# Side-chain edits in a minibinder against a Burkholderiales metal-binding protein

The starting design is a 93-residue minibinder that rests its first two helices against a metal-binding protein from Burkholderiales.

Target sequence: MSALIICTTCADGQGQALLEAVENEALARDWLLPVRGQACMAACKQSCTAALQGPGKHSYLFGQLAPDAASVDALLSVAAQHSEPGDGLLAWDRRPDRLKGGLVARLPPLGL

Starting design: GSSSARTIARIKTKIAQLIRALRMLKKNPEMREEMGEMIERQIRRLMRMGANDEKLREAFKRLAKALEKGGFKNDEVIDEVIRILKEVRKLLA

Modelled complex:
């Protein structure tokens, strides 16, 4: 099961606002998506940031996000893709434009 | 005091969303540990939205006490929270 992890300490409160916006929208979509806040993920220069992780899946750290509809929509889109069966590798042509330029890191799965 | 019409509408919308989420959590026990903290945060946001509404004060006290029983590990806590959310909805009708 994939989870979104949103940095809450970056960008003078915008990270907390992004967390709330993502949680509100997932709830409005009736989607039981694990979303949590994380103080500092060491990428504040790329703020706002969000990570996408799941067992047996590639991990992603996205930056240059904002608490706006485009960022929220993009994060939920890739969370849905990442939740599909498989190793969580996100296809470039399925990746929302908002997330094509801001990738901070991609890490291989830890394994199961 | 009392809540504005806009605030009441937002509270009612959030209550409906939360009741649906809690029912889904009952049907998906494997998700309770991971989702419980998020759902609890949403319930606390709801309580902040209505914090100044005297009509909701006692129901919110019971809601906070129910949340202190731990996460949403068992049906009893989930059912209790749903019942209180329905009471809040009735108070705003």
């Amino acid at each position: 099961m994939s989870a979104l992890i949103i940095c809450t300490t970056c960008a003078d409160g915008q990270g907390q606002a992004l967390l709330e916006a993502v949680e509100n929208e997932a709830l409005a979509r009736d989607w039981l998506l694990p979303v949590r806040g994380q103080a500092c993920m060491a990428a504040c220069k790329q703020s706002c940031t969000a990570a996408l992780q799941g067992p047996g899946k590639h991990s992603y750290l996205f930056g240059q996000l904002a608490p706006d509809a485009a960022s929220v929509d993009a994060l939920l889109s890739v969370a849905a893709q990442h939740s599909e069966p498989g190793d969580g590798l996100l296809a470039w042509d399925r990746r929302p434009d908002r997330l094509k330029g801001g990738l901070v890191a991609r890490l291989p799965p830890l394994g199961l | 005091g009392s809540s504005s019409a806009r605030t009441i509408a937002r509270i009612k919308t959030k209550i409906a969303q939360l009741i649906r989420a809690l029912r889904m959590l009952k049907k998906n026990p494997e998700m309770r540990e991971e989702m419980g903290e998020m759902i609890e945060r949403q319930i606390r946001r709801l309580m902040r939205m209505g914090a100044n509404d005297e009509k909701l004060r006692e129901a919110f006290k019971r809601l906070a006490k129910a949340l202190e029983k731990g996460g949403f590990k068992n049906d009893e806590v989930i059912d209790e929270v749903i019942r209180i959310l329905k009471e809040v909805r009735k108070l705003l009708a």

Binder helix 1 lies along target Asn24, Leu27 and Ala28 and reaches loop residues Asp30 and Leu32. Helix 2 covers the target's Leu32–Pro34 loop with methionines and forms salt bridges to target Glu23 and Arg36. All structures and outcomes here come from computed predictions, and no affinity has been measured. Edits are always in the binder, and each mutant is built on and compared with the best design so far.

## 1. Leu18His + Glu34Ala

This mutant is disfavored by the calculation. His18 only grazes target Leu27, which the leucine lay against. Ala34 still meets target Pro34 but cannot keep the glutamate's salt bridge to target Arg36. Either loss could be responsible, and a new contact between binder Met38 and target Val35 does not compensate.

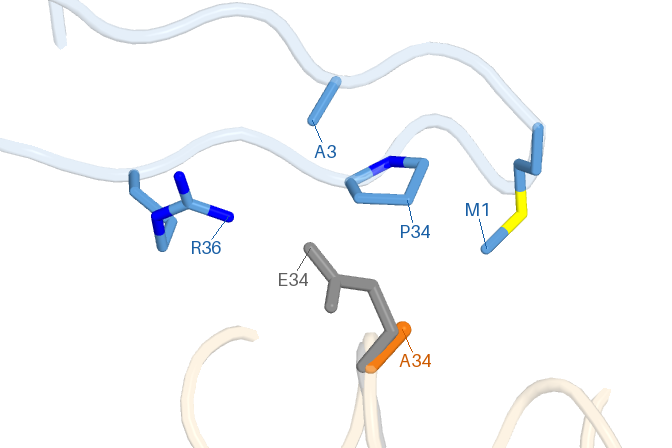
Glu34Ala near target Pro34 and Arg36, with the old side chain gray, the new one orange and target residues blue. These views use one predicted model apiece and draw its polar contacts as dashes; some don't hold up in repeat predictions, and the text doesn't count them.

## 2. Met31Trp

Predicted affinity is much lower. Met31, on helix 2, touches target Met1 and Leu32, whereas tryptophan keeps only Leu32. A flexible chain probably fits between these residues better than a broad, rigid ring.

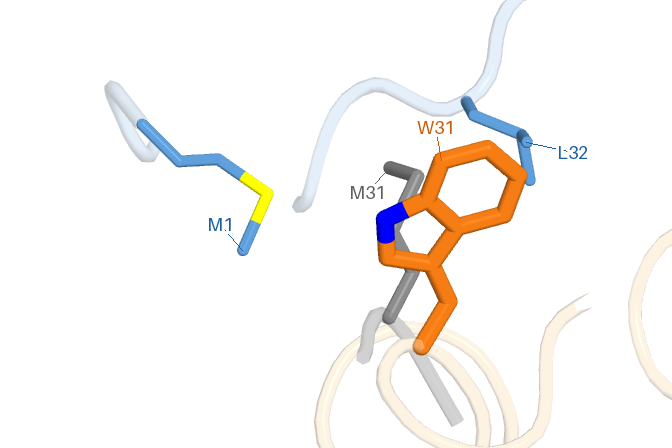
Met31Trp beside target Met1 and Leu32.

## 3. Leu18Val

The calculation is indifferent to this edit. The shorter valine hardly reaches target Leu27, so close packing from this helix 1 position seems dispensable. That makes the lost packing alone an unlikely explanation for the first mutant.

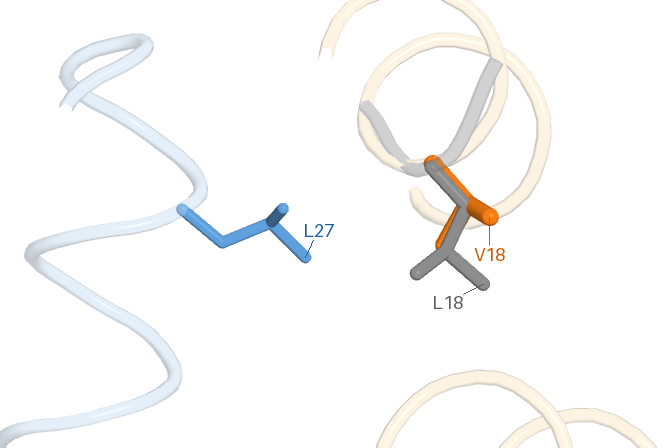
Leu18Val beside target Leu27.

## 4. Met24Lys + Asn28Gln

The calculation favors this pair, and both edits carry forward. Met24 simply rested against target Asp30 and Leu32. Lysine keeps the Leu32 contact while adding a salt bridge to Asp30 and a hydrogen bond to its backbone, though binder Arg20 loses its own bridge to that aspartate. Gln28, in a binder loop, just brushes target Leu32. A greasy chain with a positive tip plausibly suits this mixed patch, but neither edit is tested alone.

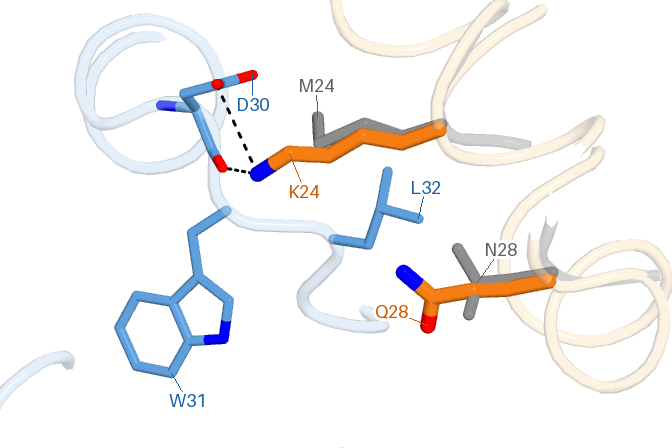
Met24Lys + Asn28Gln near target Asp30, Trp31 and Leu32.

## 5. Ala21Pro + Lys24Tyr

This mutant is strongly disfavored by the calculation. Tyr24 retains target Leu32 but gives up the lysine's bonds to target Asp30, which binder Arg20 bridges again. Pro21 sits more closely against Leu32 than alanine did, while binder Met31 loses that contact. Proline may distort helix 1, so the missing charge is only one possible cause.

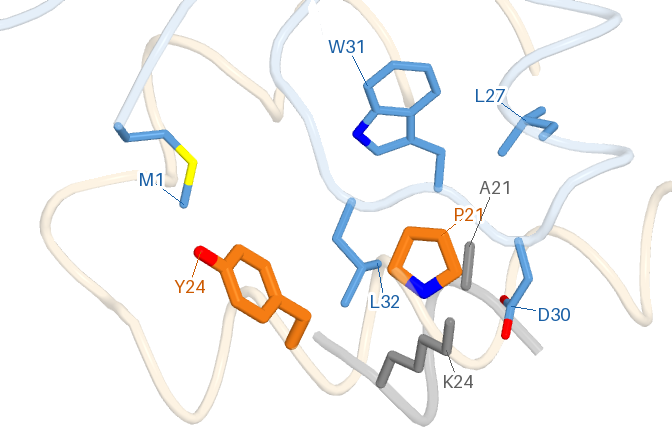
Ala21Pro + Lys24Tyr near target Leu27, Asp30 and Leu32.

## 6. Ile39Phe

Predicted affinity is higher, and Phe39 joins Lys24 and Gln28 in the best design so far. Isoleucine at this helix 2 position has no lasting contact with the target, but the longer aromatic side chain reaches target Leu32, probably helping to bury it. Elsewhere, binder Arg20 regains its bridge to target Asp30, Met31 reaches target Pro34, and Arg41 meets target Leu19, suggesting a snugger fit overall.

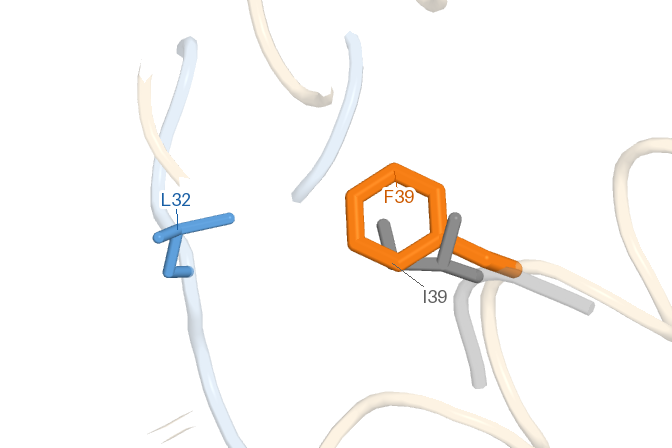
Ile39Phe beside target Leu32.

## 7. Met35His + Arg45Ala

With these helix 2 edits, predicted affinity is lower. His35 preserves the methionine's contacts with target Leu32, Leu33 and Pro34 and adds a hydrogen bond to the Leu33 backbone. Ala45 abandons the arginine's contact with target Glu20 and salt bridge to target Glu23. Binder Arg41 and Gln42 also lose hydrogen bonds to the target backbone. Removing a positive charge from this acidic patch is a plausible cause, though histidine may share the cost.

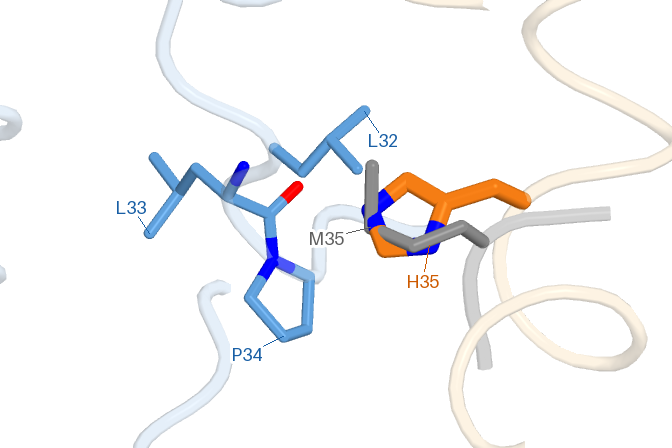
Met35His against target Leu32, Leu33 and Pro34.

## 8. Met35Lys

The calculation strongly disfavors this edit. Lysine touches target Leu32 and Pro34 and hydrogen-bonds to the Leu32 backbone, but loses Leu33. Neighboring binder Met31 comes away from both Leu32 and Pro34. As with histidine, a new backbone bond brings no net gain, suggesting that this nonpolar loop prefers a hydrophobic partner.

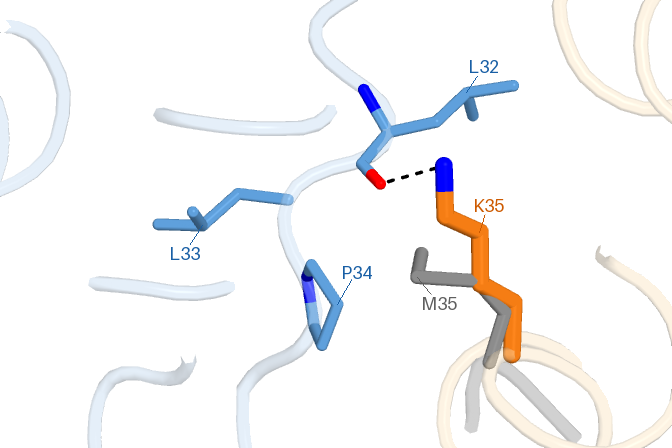
Met35Lys against target Leu32, Leu33 and Pro34.

## 9. Lys24Arg + Glu34Arg

Predicted affinity is essentially unchanged, so the pair is not kept. Arg24 reproduces the lysine's interactions with target Asp30 and Leu32. Glu34 has no salt bridge to lose in the best design so far, and Arg34 keeps its contact with target Pro34 while also touching target Met1 and bonding to its backbone. Both positions appear tolerant of arginine, unless the effects cancel.

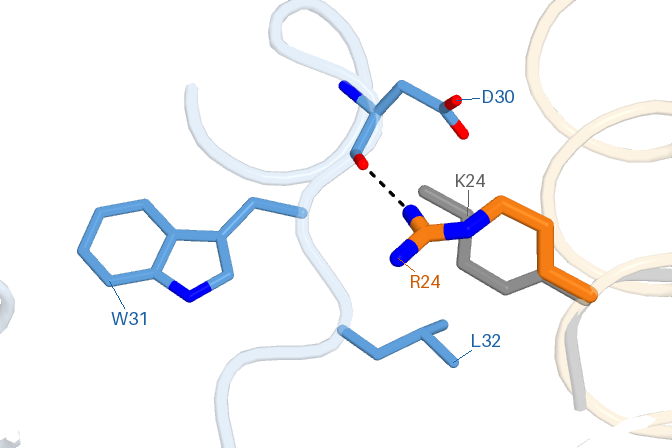
Lys24Arg near target Asp30, Trp31 and Leu32.

## 10. Arg48Ser

This mutant is neither favored nor disfavored by the calculation. Neither side chain engages the target consistently from this spot on helix 2, which probably explains why the charge is expendable.

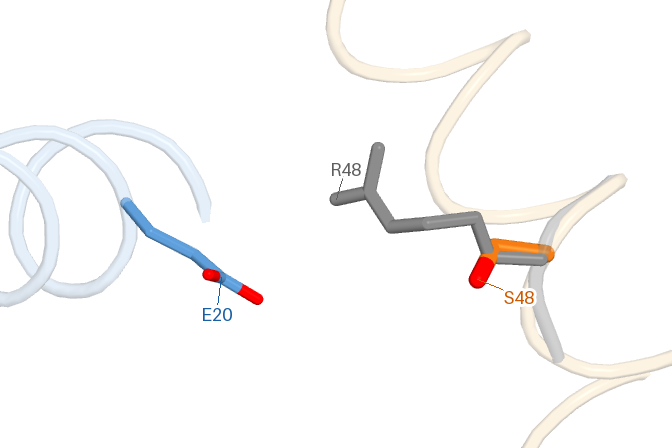
Arg48Ser with target Glu20 nearby.

## 11. Arg20Lys

Predicted affinity holds about level. Lysine lies against target Asp30 and forms a salt bridge with it, just as arginine does. Either long, positive side chain seems adequate at this helix 1 position.

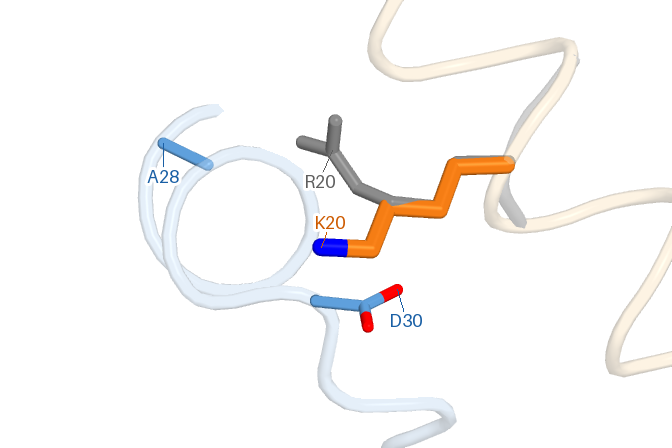
Arg20Lys near target Ala28 and Asp30.

## 12. Arg20Tyr + Phe39Lys

Here predicted affinity is far lower. Tyr20 touches target Asp30 but cannot form a salt bridge. Lys39 loses the phenylalanine's contact with target Leu32 and only skims target Leu27. Binder Lys24 and Met31 also leave Leu32, and a new bridge from binder Arg48 to target Glu20 is no rescue. Uncovering the leucine may be the main cost, but the edits are not separated.

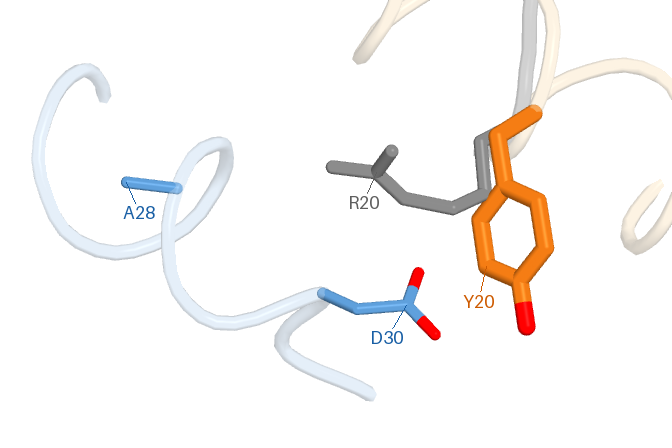
Arg20Tyr near target Ala28 and Asp30.

## 13. Arg41Trp

This edit is heavily disfavored by the calculation. From helix 2, Arg41 lies against target Leu19, forms a salt bridge with target Glu23 and hydrogen-bonds to the backbone of target Val35. Tryptophan does none of this and only grazes target Gln16. Binder Arg20 also loses target Asp30, so the arginine at 41 likely helps seat the whole binder.

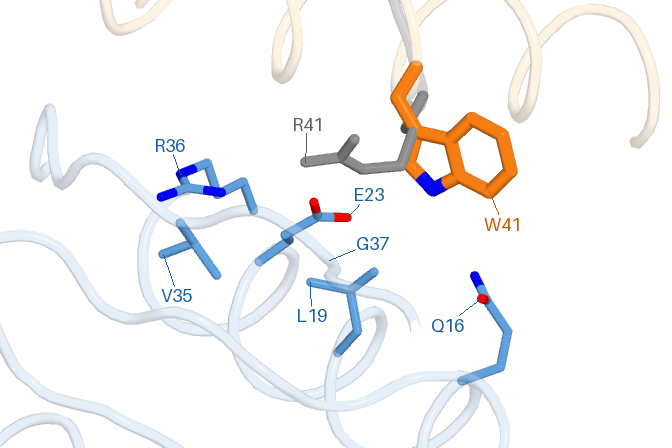
Arg41Trp among target Gln16, Leu19, Glu23 and Val35.

## 14. Lys14Arg + Arg41Gln

Predicted affinity is lower for this pair. Arg14, on helix 1, keeps the lysine's hydrogen bond to target Asn24. Gln41, shorter and neutral, loses all the arginine's contacts, although new salt bridges join binder Glu34 to target Arg36 and binder Arg45 to target Glu20. Given the tryptophan result, position 41 is the likelier cause.

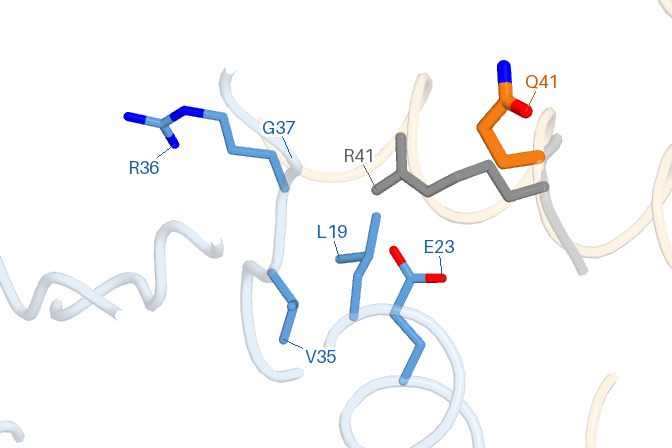
Arg41Gln near target Leu19, Glu23 and Val35.

## 15. Arg20Asp + Phe39Tyr

The calculation disfavors this mutant by a wide margin. Asp20 loses contact with target Asp30, as expected of like charges. Tyr39 makes only glancing contact with target Leu27, Trp31 and Leu32, perhaps because its hydroxyl fits poorly where phenylalanine sat. Binder Lys24 also loses Leu32 and its bond to the Asp30 backbone. Either edit could account for the drop.

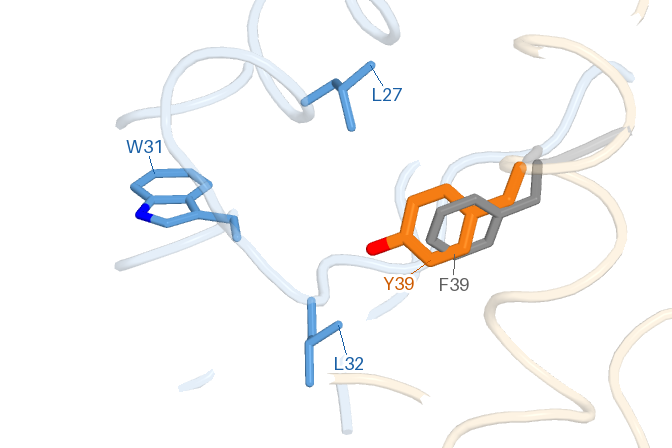
Phe39Tyr near target Leu27, Trp31 and Leu32.

## 16. Asn52Asp

Predicted affinity stays about the same. This binder loop position is away from the target with either residue, so the added negative charge has no evident partner there.

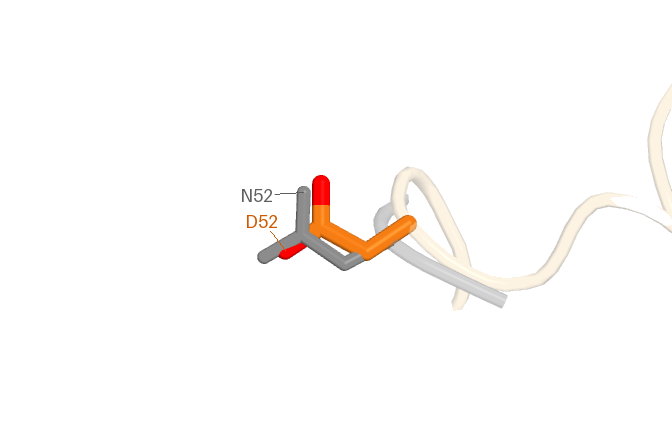
Asn52Asp, with no target residue close enough to be drawn.

## The best design

The best design overall is mutant 6, carrying Met24Lys + Asn28Gln + Ile39Phe. The calculation strongly favors it over the start, and its interface is predicted with confidence.

Final sequence: GSSSARTIARIKTKIAQLIRALRKLKKQPEMREEMGEMFERQIRRLMRMGANDEKLREAFKRLAKALEKGGFKNDEVIDEVIRILKEVRKLLA

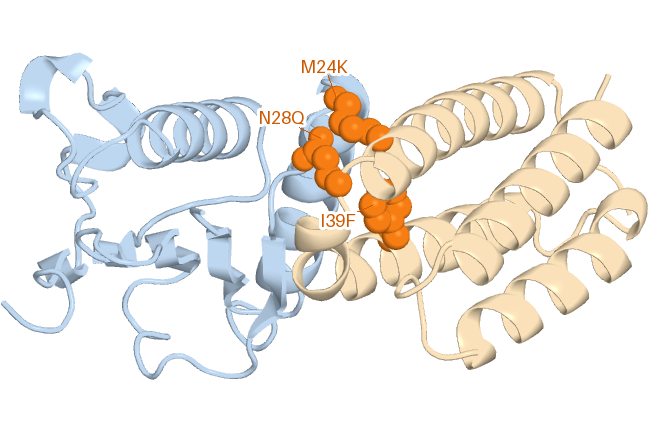
The final complex, with the target pale blue, the binder pale orange and the side chains that differ from the start as orange spheres.

## What this target wants

The predictions favor hydrophobic cover for the target's Leu32–Pro34 loop, supplied by flexible methionines at binder positions 31 and 35 and phenylalanine at 39. Tryptophan at 31 and lysine at 35 are strongly disfavored on their own. Lysine or tyrosine at 39 also looks risky, though each is tested only alongside an edit at 20.

On either side of that core, they favor long, positive side chains. Arg41 is the best supported, joining target Glu23 to the Val35 backbone, and Arg45 probably helps at the same acidic patch. Lysine or arginine at binder positions 20 and 24 suits target Asp30. Binder Lys14 and Gln42 supply hydrogen bonds to target Asn24, though their importance is not isolated.

Valine at binder position 18, serine at 48 and aspartate at 52 make little computed difference. The predictions argue against replacing Arg41 or trading nonpolar packing for a backbone hydrogen bond and, less directly, against proline within helix 1 or an acidic residue facing target Asp30.